Researcher: The target is a globin domain-containing protein from Brachycera.

Target sequence: MNSDEVSEIKKTWEIPAASPTESGVAILIQFFTKYPSNLEKFSTFKDMPLDELKESPRFKAHANRVIKVFDDSVQALDDDCSQLEEIWVKVTQSHFNRQIEKQSFNELKEVILEVLTAACSLNDQQIEIWVKLMDFIYDIIFRTIDELEQAA

Starting binder: GKTPEEMTDKEYLKMMKIGEKQMDAIAKAYKALMKELKRQGLYSPKVRAQVLLPEANAYPAPAQYLPPF

Modeller: Every structure and binding effect here is computed, not measured.

Researcher: What does Asn57Gln + Pro67Gly + Pro68Ile do to the binder?

Modeller: Predicted affinity increases, and this mutant becomes the working design. In the binder's tail, Pro68 lay against target Phe42 and Ile100, whereas Ile68 reaches target Trp88, Phe105 and Leu108. Gly67 only grazes the target, giving up proline's packing, while Gln57 in helix 2 gains a backbone hydrogen bond with target Asn97. A more flexible tail may let isoleucine settle among hydrophobic residues, but no mutation can be credited alone.

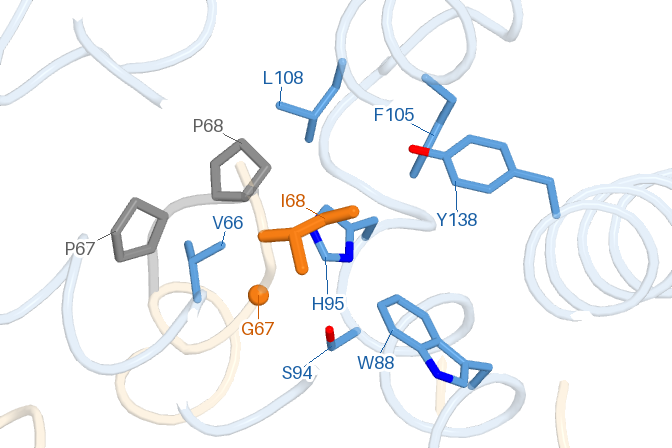
Pro68Ile and Pro67Gly near target Trp88, His95, Phe105 and Leu108, with the old binder laid onto the new pose, old side chains gray, new ones orange and target residues blue. Throughout, dashed lines are the polar contacts of just the one model drawn; only those that persist from model to model count as bonds in the text.

Researcher: And Glu55Gln, in helix 2?

Modeller: It increases predicted affinity and is kept. Glutamine retains the hydrogen bond to target Gln93 but loses the salt bridge to target Lys90. Binder Met23 now rests against that lysine, and binder Lys31 pairs with target Glu86. A neutral hydrogen-bonding group seems sufficient here, and the gain may come from those surrounding adjustments.

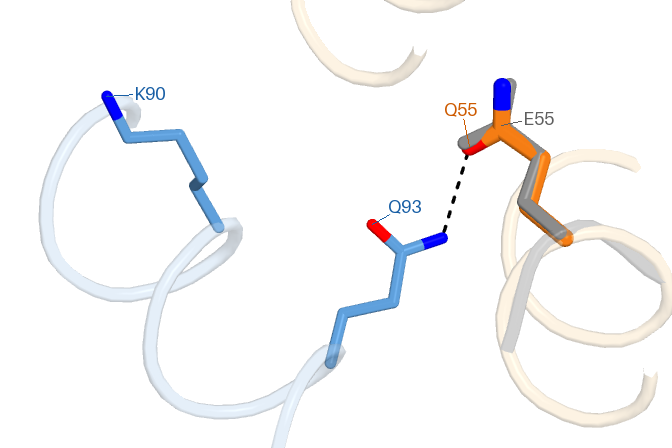
Glu55Gln with target Lys90 and Gln93.

Researcher: What about Pro4Gln + Leu53Met + Phe69Leu?

Modeller: Predicted affinity decreases sharply, so we keep the working design. Gln4, in the opening loop, adds a hydrogen bond to target Ser43, and Met53 in helix 2 touches the same residues as leucine did. The terminal Leu69 stays in the hydrophobic pocket around target Phe31, Ile100, Phe105 and Leu108, but loses packing against target Phe42, His95 and Ser104. That could matter, though the three effects cannot be separated.

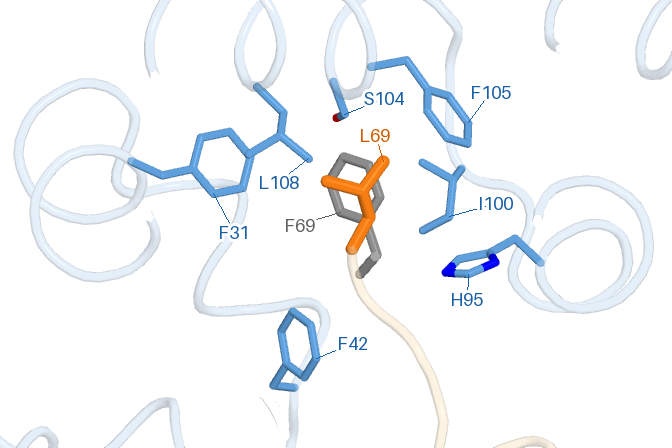
Phe69Leu among target Phe31, Phe42, His95, Ile100, Phe105 and Leu108.

Researcher: Suppose the only mutation is Phe69Val.

Modeller: Predicted affinity increases, and Val69 is carried forward. Valine also gives up the packing against target Phe42 and His95, so that loss alone is unlikely to explain the previous mutant. It keeps the other pocket contacts, and a backbone hydrogen bond shifts from target His62 to Arg98. Far away, binder Glu5 picks up target Ser43 and Thr44. Evidently the modelled pocket does not require an aromatic ring.

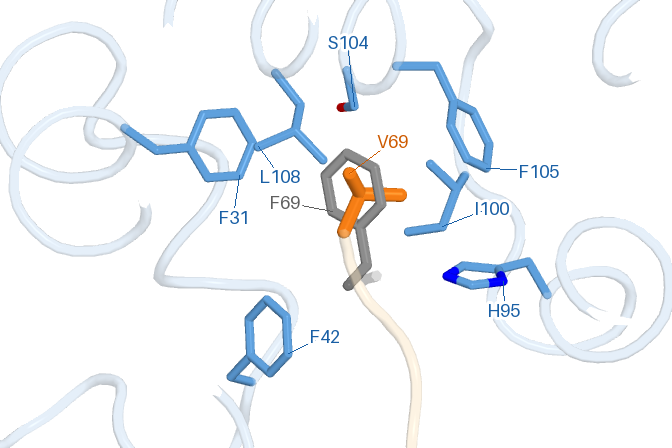
Phe69Val among target Phe31, Ile100, Ser104, Phe105 and Leu108.

Researcher: How does Ser44Thr fare?

Modeller: Predicted affinity is essentially unchanged, and serine stays. Neither side chain, in the loop between the binder's helices, makes a lasting target contact, so the extra methyl group probably has little to act on.

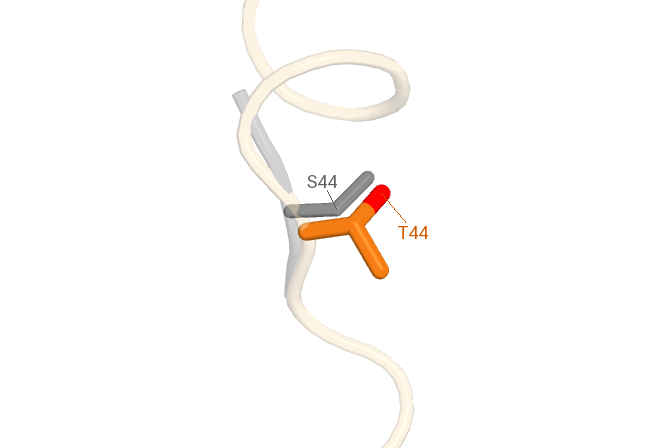
Ser44Thr, with no target residue near enough to draw.

Researcher: What happens with Ala32Lys + Pro60Glu + Val69Phe?

Modeller: There is a large decrease in predicted affinity, and none is adopted. Position 32 in helix 1 stays clear of the target as either residue. Glu60 in helix 2 gains contact with target Asn97. Phe69 recovers packing against target Phe42 and His95 but lacks valine's contacts with target Phe31 and Ser104, and binder Glu5 loses its hold. These changes do not identify a culprit.

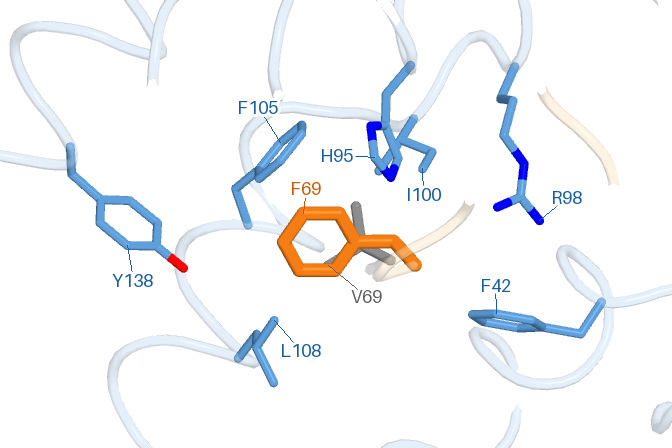
Val69Phe with target Phe42, His95, Arg98, Ile100, Phe105 and Leu108.

Researcher: And Arg48Lys + Gln64Met + Leu66Phe?

Modeller: Predicted affinity decreases steeply, leaving the working design as it is. In helix 2, Lys48 preserves arginine's salt bridges to target Glu85 and Glu147, but Met64 only brushes the area where glutamine lay against target Asn97. In the tail, Phe66 meets target His62, whereas leucine met Arg65. Binder Glu5 again lets go. Keeping the charge pairs is apparently not enough to protect this combination.

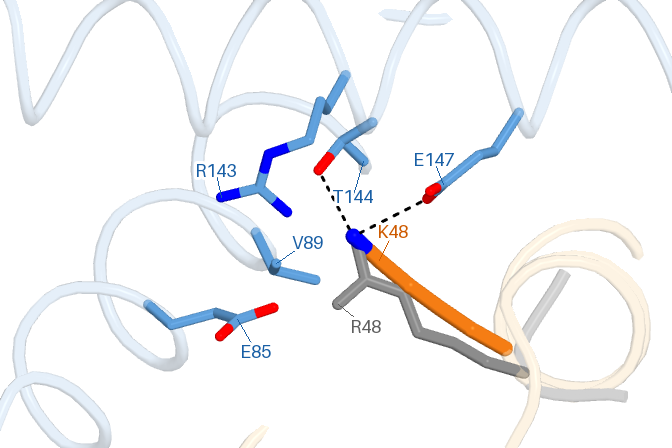
Arg48Lys with target Glu85, Arg143, Thr144 and Glu147.

Researcher: What does Tyr12Asn do in helix 1?

Modeller: Predicted affinity decreases greatly, and tyrosine stays. Its ring lies against target Thr44, Arg58 and His62, and it hydrogen-bonds to that histidine. With asparagine, the binder cannot be placed reliably, so there are no new contacts to trust. A short amide probably cannot span the surface that the ring covers.

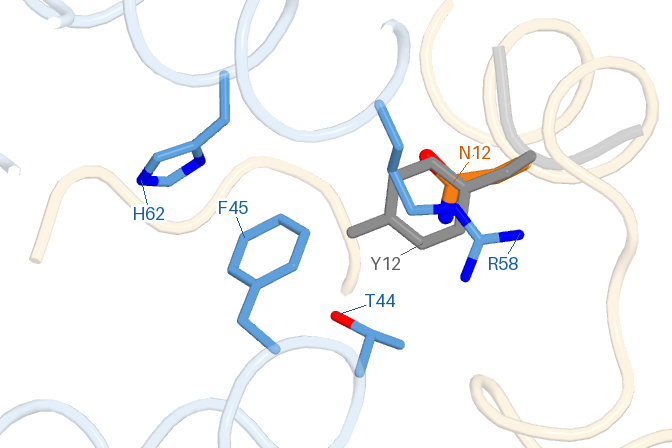
Tyr12Asn with target Thr44, Phe45, Arg58 and His62.

Researcher: How about Arg48Lys + Ala49Arg + Leu66Asn?

Modeller: This brings a large decrease in predicted affinity, with no dependable pose, and is set aside. Ala49 in helix 2 only skims target Glu147 and Ala151. Arginine there might crowd the surface or add unwelcome charge near target Arg143, while Asn66 removes the leucine that rested on target Arg65. Both explanations are conjecture, and Lys48 may contribute too.

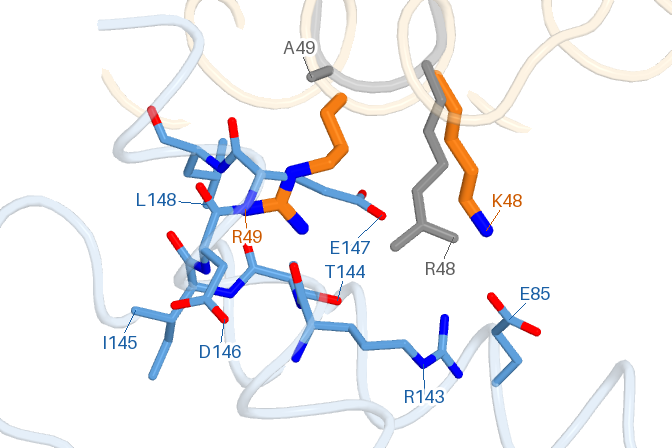
Ala49Arg and Arg48Lys near target Glu85, Arg143 and Glu147, with the mutant laid onto the earlier design's pose.

Researcher: What comes of Ala56Asp, in helix 2?

Modeller: Predicted affinity decreases markedly, so alanine remains. It nestles against target Phe96 and has a backbone hydrogen bond with target Asn97, and aspartate keeps neither. A carboxylate is costly to strip of water, which likely makes it a poor neighbour for that aromatic ring.

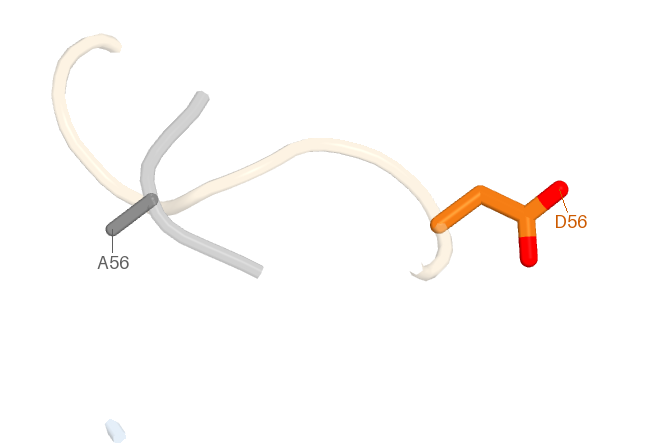
Ala56Asp, with the old binder laid onto the new pose and no target residue near enough to draw.

Researcher: And Gln55Met?

Modeller: It causes a large decrease in predicted affinity and is not kept. Methionine is similar in size but lacks the amide that hydrogen-bonds to target Gln93, and it makes only glancing contact there. Both glutamate and glutamine have made that bond, which suggests the position needs a polar tip.

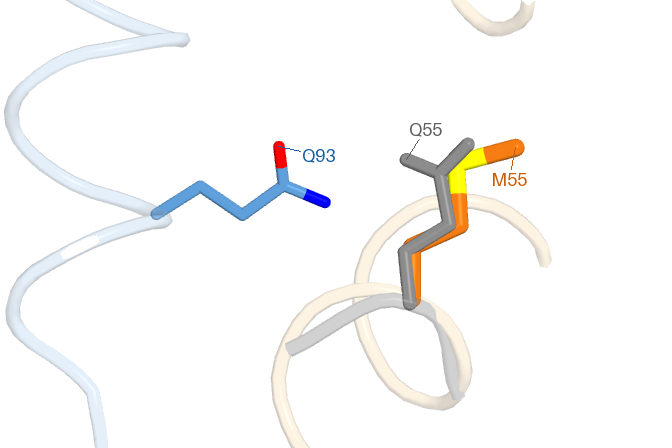
Gln55Met beside target Gln93.

Researcher: What if we restore three starting residues, with Gln55Glu + Gly67Pro + Val69Phe?

Modeller: Predicted affinity decreases sharply, and the working design stands. Glu55 regains the salt bridge to target Lys90 but loses the bond to target Gln93. Pro67 presses against target His95, and Phe69 fills the pocket while losing valine's backbone bond with target Arg98. The result agrees with the earlier preference for Gln55, although a stiffer tail could also matter.

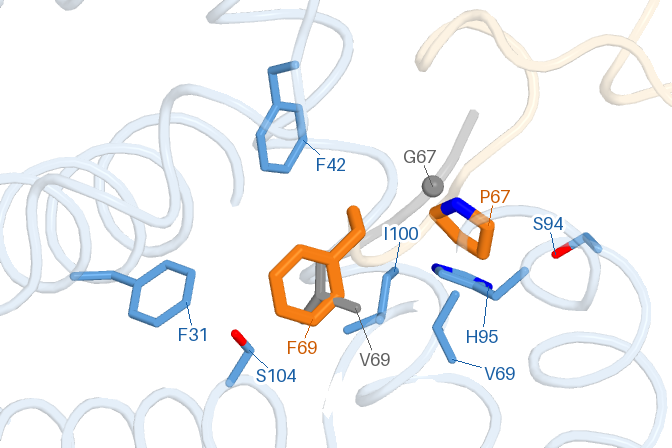
Val69Phe and Gly67Pro with target Phe31, Phe42, Ser94, His95 and Ile100.

Researcher: How does Met16Arg fare in helix 1?

Modeller: Predicted affinity decreases substantially, and methionine is retained. Arginine keeps the contacts with target Ala61 and His62 and even adds a hydrogen bond to the histidine, though binder Glu5 loses its contacts. Placing a positive charge near target Arg58 and Arg65 plausibly costs more than the new bond returns.

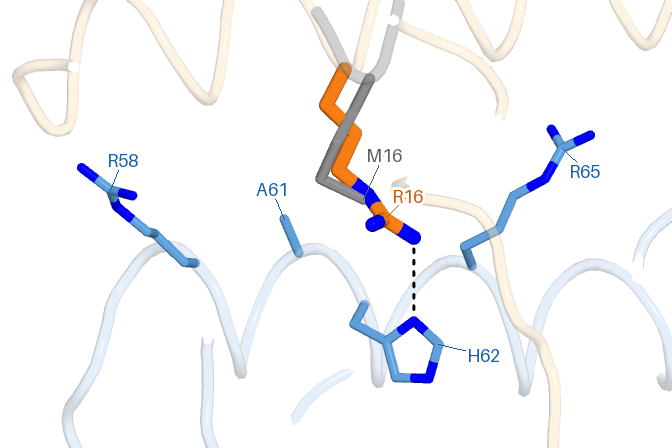
Met16Arg with target Arg58, Ala61, His62 and Arg65.

Researcher: What about Ala27Glu + Pro60Glu + Val69Phe?

Modeller: Predicted affinity increases, making this the working design. Ala27 in helix 1 already touched target Lys90, and Glu27 adds a salt bridge to it. Glu60 hydrogen-bonds to target Asn97, where proline had no lasting contact. Phe69 keeps valine's pocket packing and adds target Phe42 and His95. The same Pro60Glu + Val69Phe pair fared badly alongside Ala32Lys, so Glu27 may help, Lys32 may harm, or both.

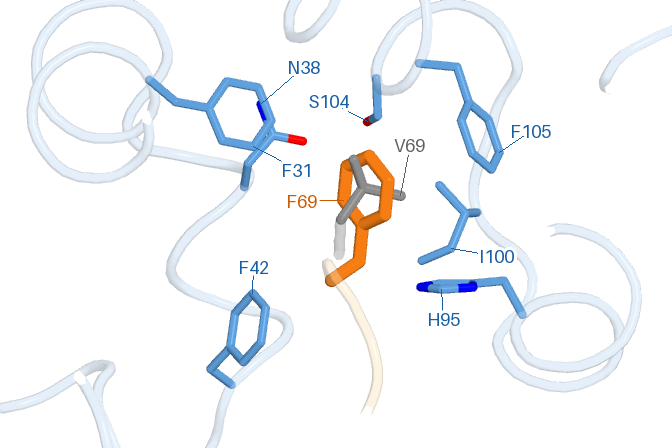
Val69Phe among target Phe31, Asn38, Phe42, His95, Ile100 and Phe105.

Researcher: And Asp24Glu + Ala32Lys + Glu60Ile?

Modeller: The decrease in predicted affinity is large, so none is carried forward. In helix 1, the longer Glu24 misses aspartate's salt bridge to target Lys90, suggesting that reach matters as well as charge. Ile60 loses the hydrogen bond and packing with target Asn97. Lys32 again appears in a poor mutant without touching the target, but its own effect remains unknown.

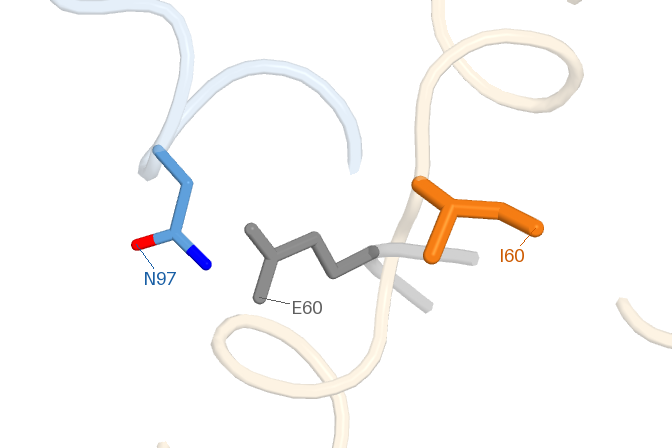
Glu60Ile beside target Asn97.

Researcher: What does Glu5Arg + Asp9Asn + Tyr12Val do?

Modeller: Predicted affinity decreases heavily, no trustworthy pose emerges, and the mutant is dropped. Binder Glu5 hydrogen-bonded to target Ser43 and Thr44, Asp9 formed a salt bridge with target Arg58, and Tyr12 lay against that arginine. The mutations remove two negative charges, add a positive one and take away the ring, all probably unwelcome beside an arginine.

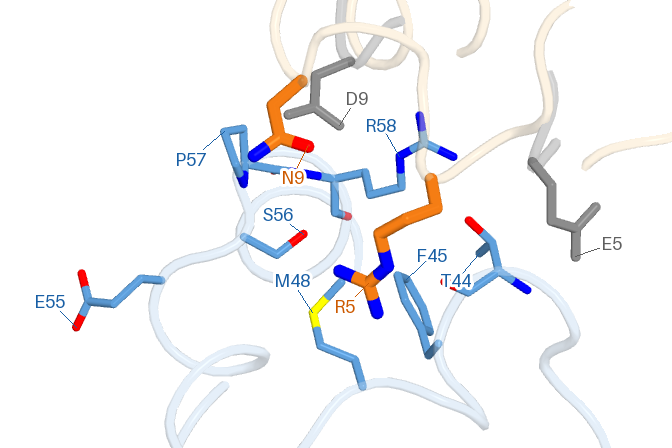
Glu5Arg and Asp9Asn near target Thr44, Pro57 and Arg58, with the mutant laid onto the earlier design's pose.

Researcher: Which design is best overall?

Modeller: The one carrying Ala27Glu + Glu55Gln + Asn57Gln + Pro60Glu + Pro67Gly + Pro68Ile, with position 69 back at phenylalanine. Its predicted affinity is far above the starting binder's, and its interface is modelled with confidence.

Its sequence is: GKTPEEMTDKEYLKMMKIGEKQMDAIEKAYKALMKELKRQGLYSPKVRAQVLLPQAQAYEAPAQYLGIF

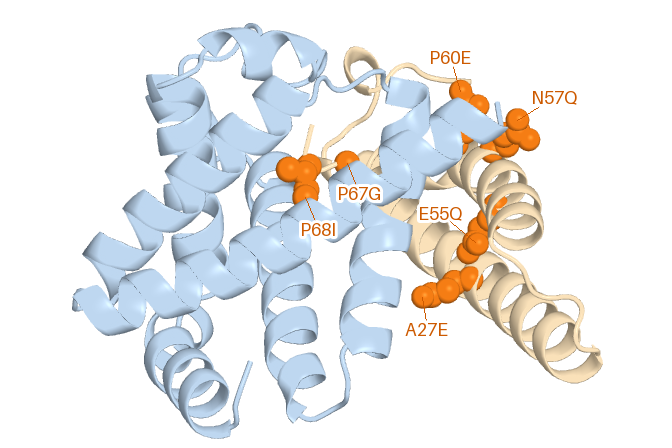
The whole final complex, with the target pale blue, the binder pale orange and side chains that differ from the start as orange spheres.

Researcher: So what does this target want from a binder?

Modeller: The predictions favor a hydrophobic tail in the pocket around target Phe31, His95, Ile100, Phe105 and Leu108. Binder Gly67 and Ile68 lead into it, and either valine or phenylalanine can serve at 69, depending on the other residues.

Along helix 1, they favor aromatic Tyr12 and uncharged Met16 against the target surface from Arg58 to His62. Acidic residues meet the target's positive charges: binder Asp9 with Arg58, Glu20 with Arg65, and Asp24 and Glu27 with Lys90.

In helix 2, they favor polar Gln55 facing target Gln93 and a small nonpolar Ala56. The best design also has Leu53 against target Phe96, Glu60 bonded to target Asn97, and Arg48 paired with target Glu85 and Glu147, though none was varied alone.

The clearest things to avoid are a small polar residue at binder position 12, a positive charge at 16, a nonpolar side chain at 55 and a negative charge at 56.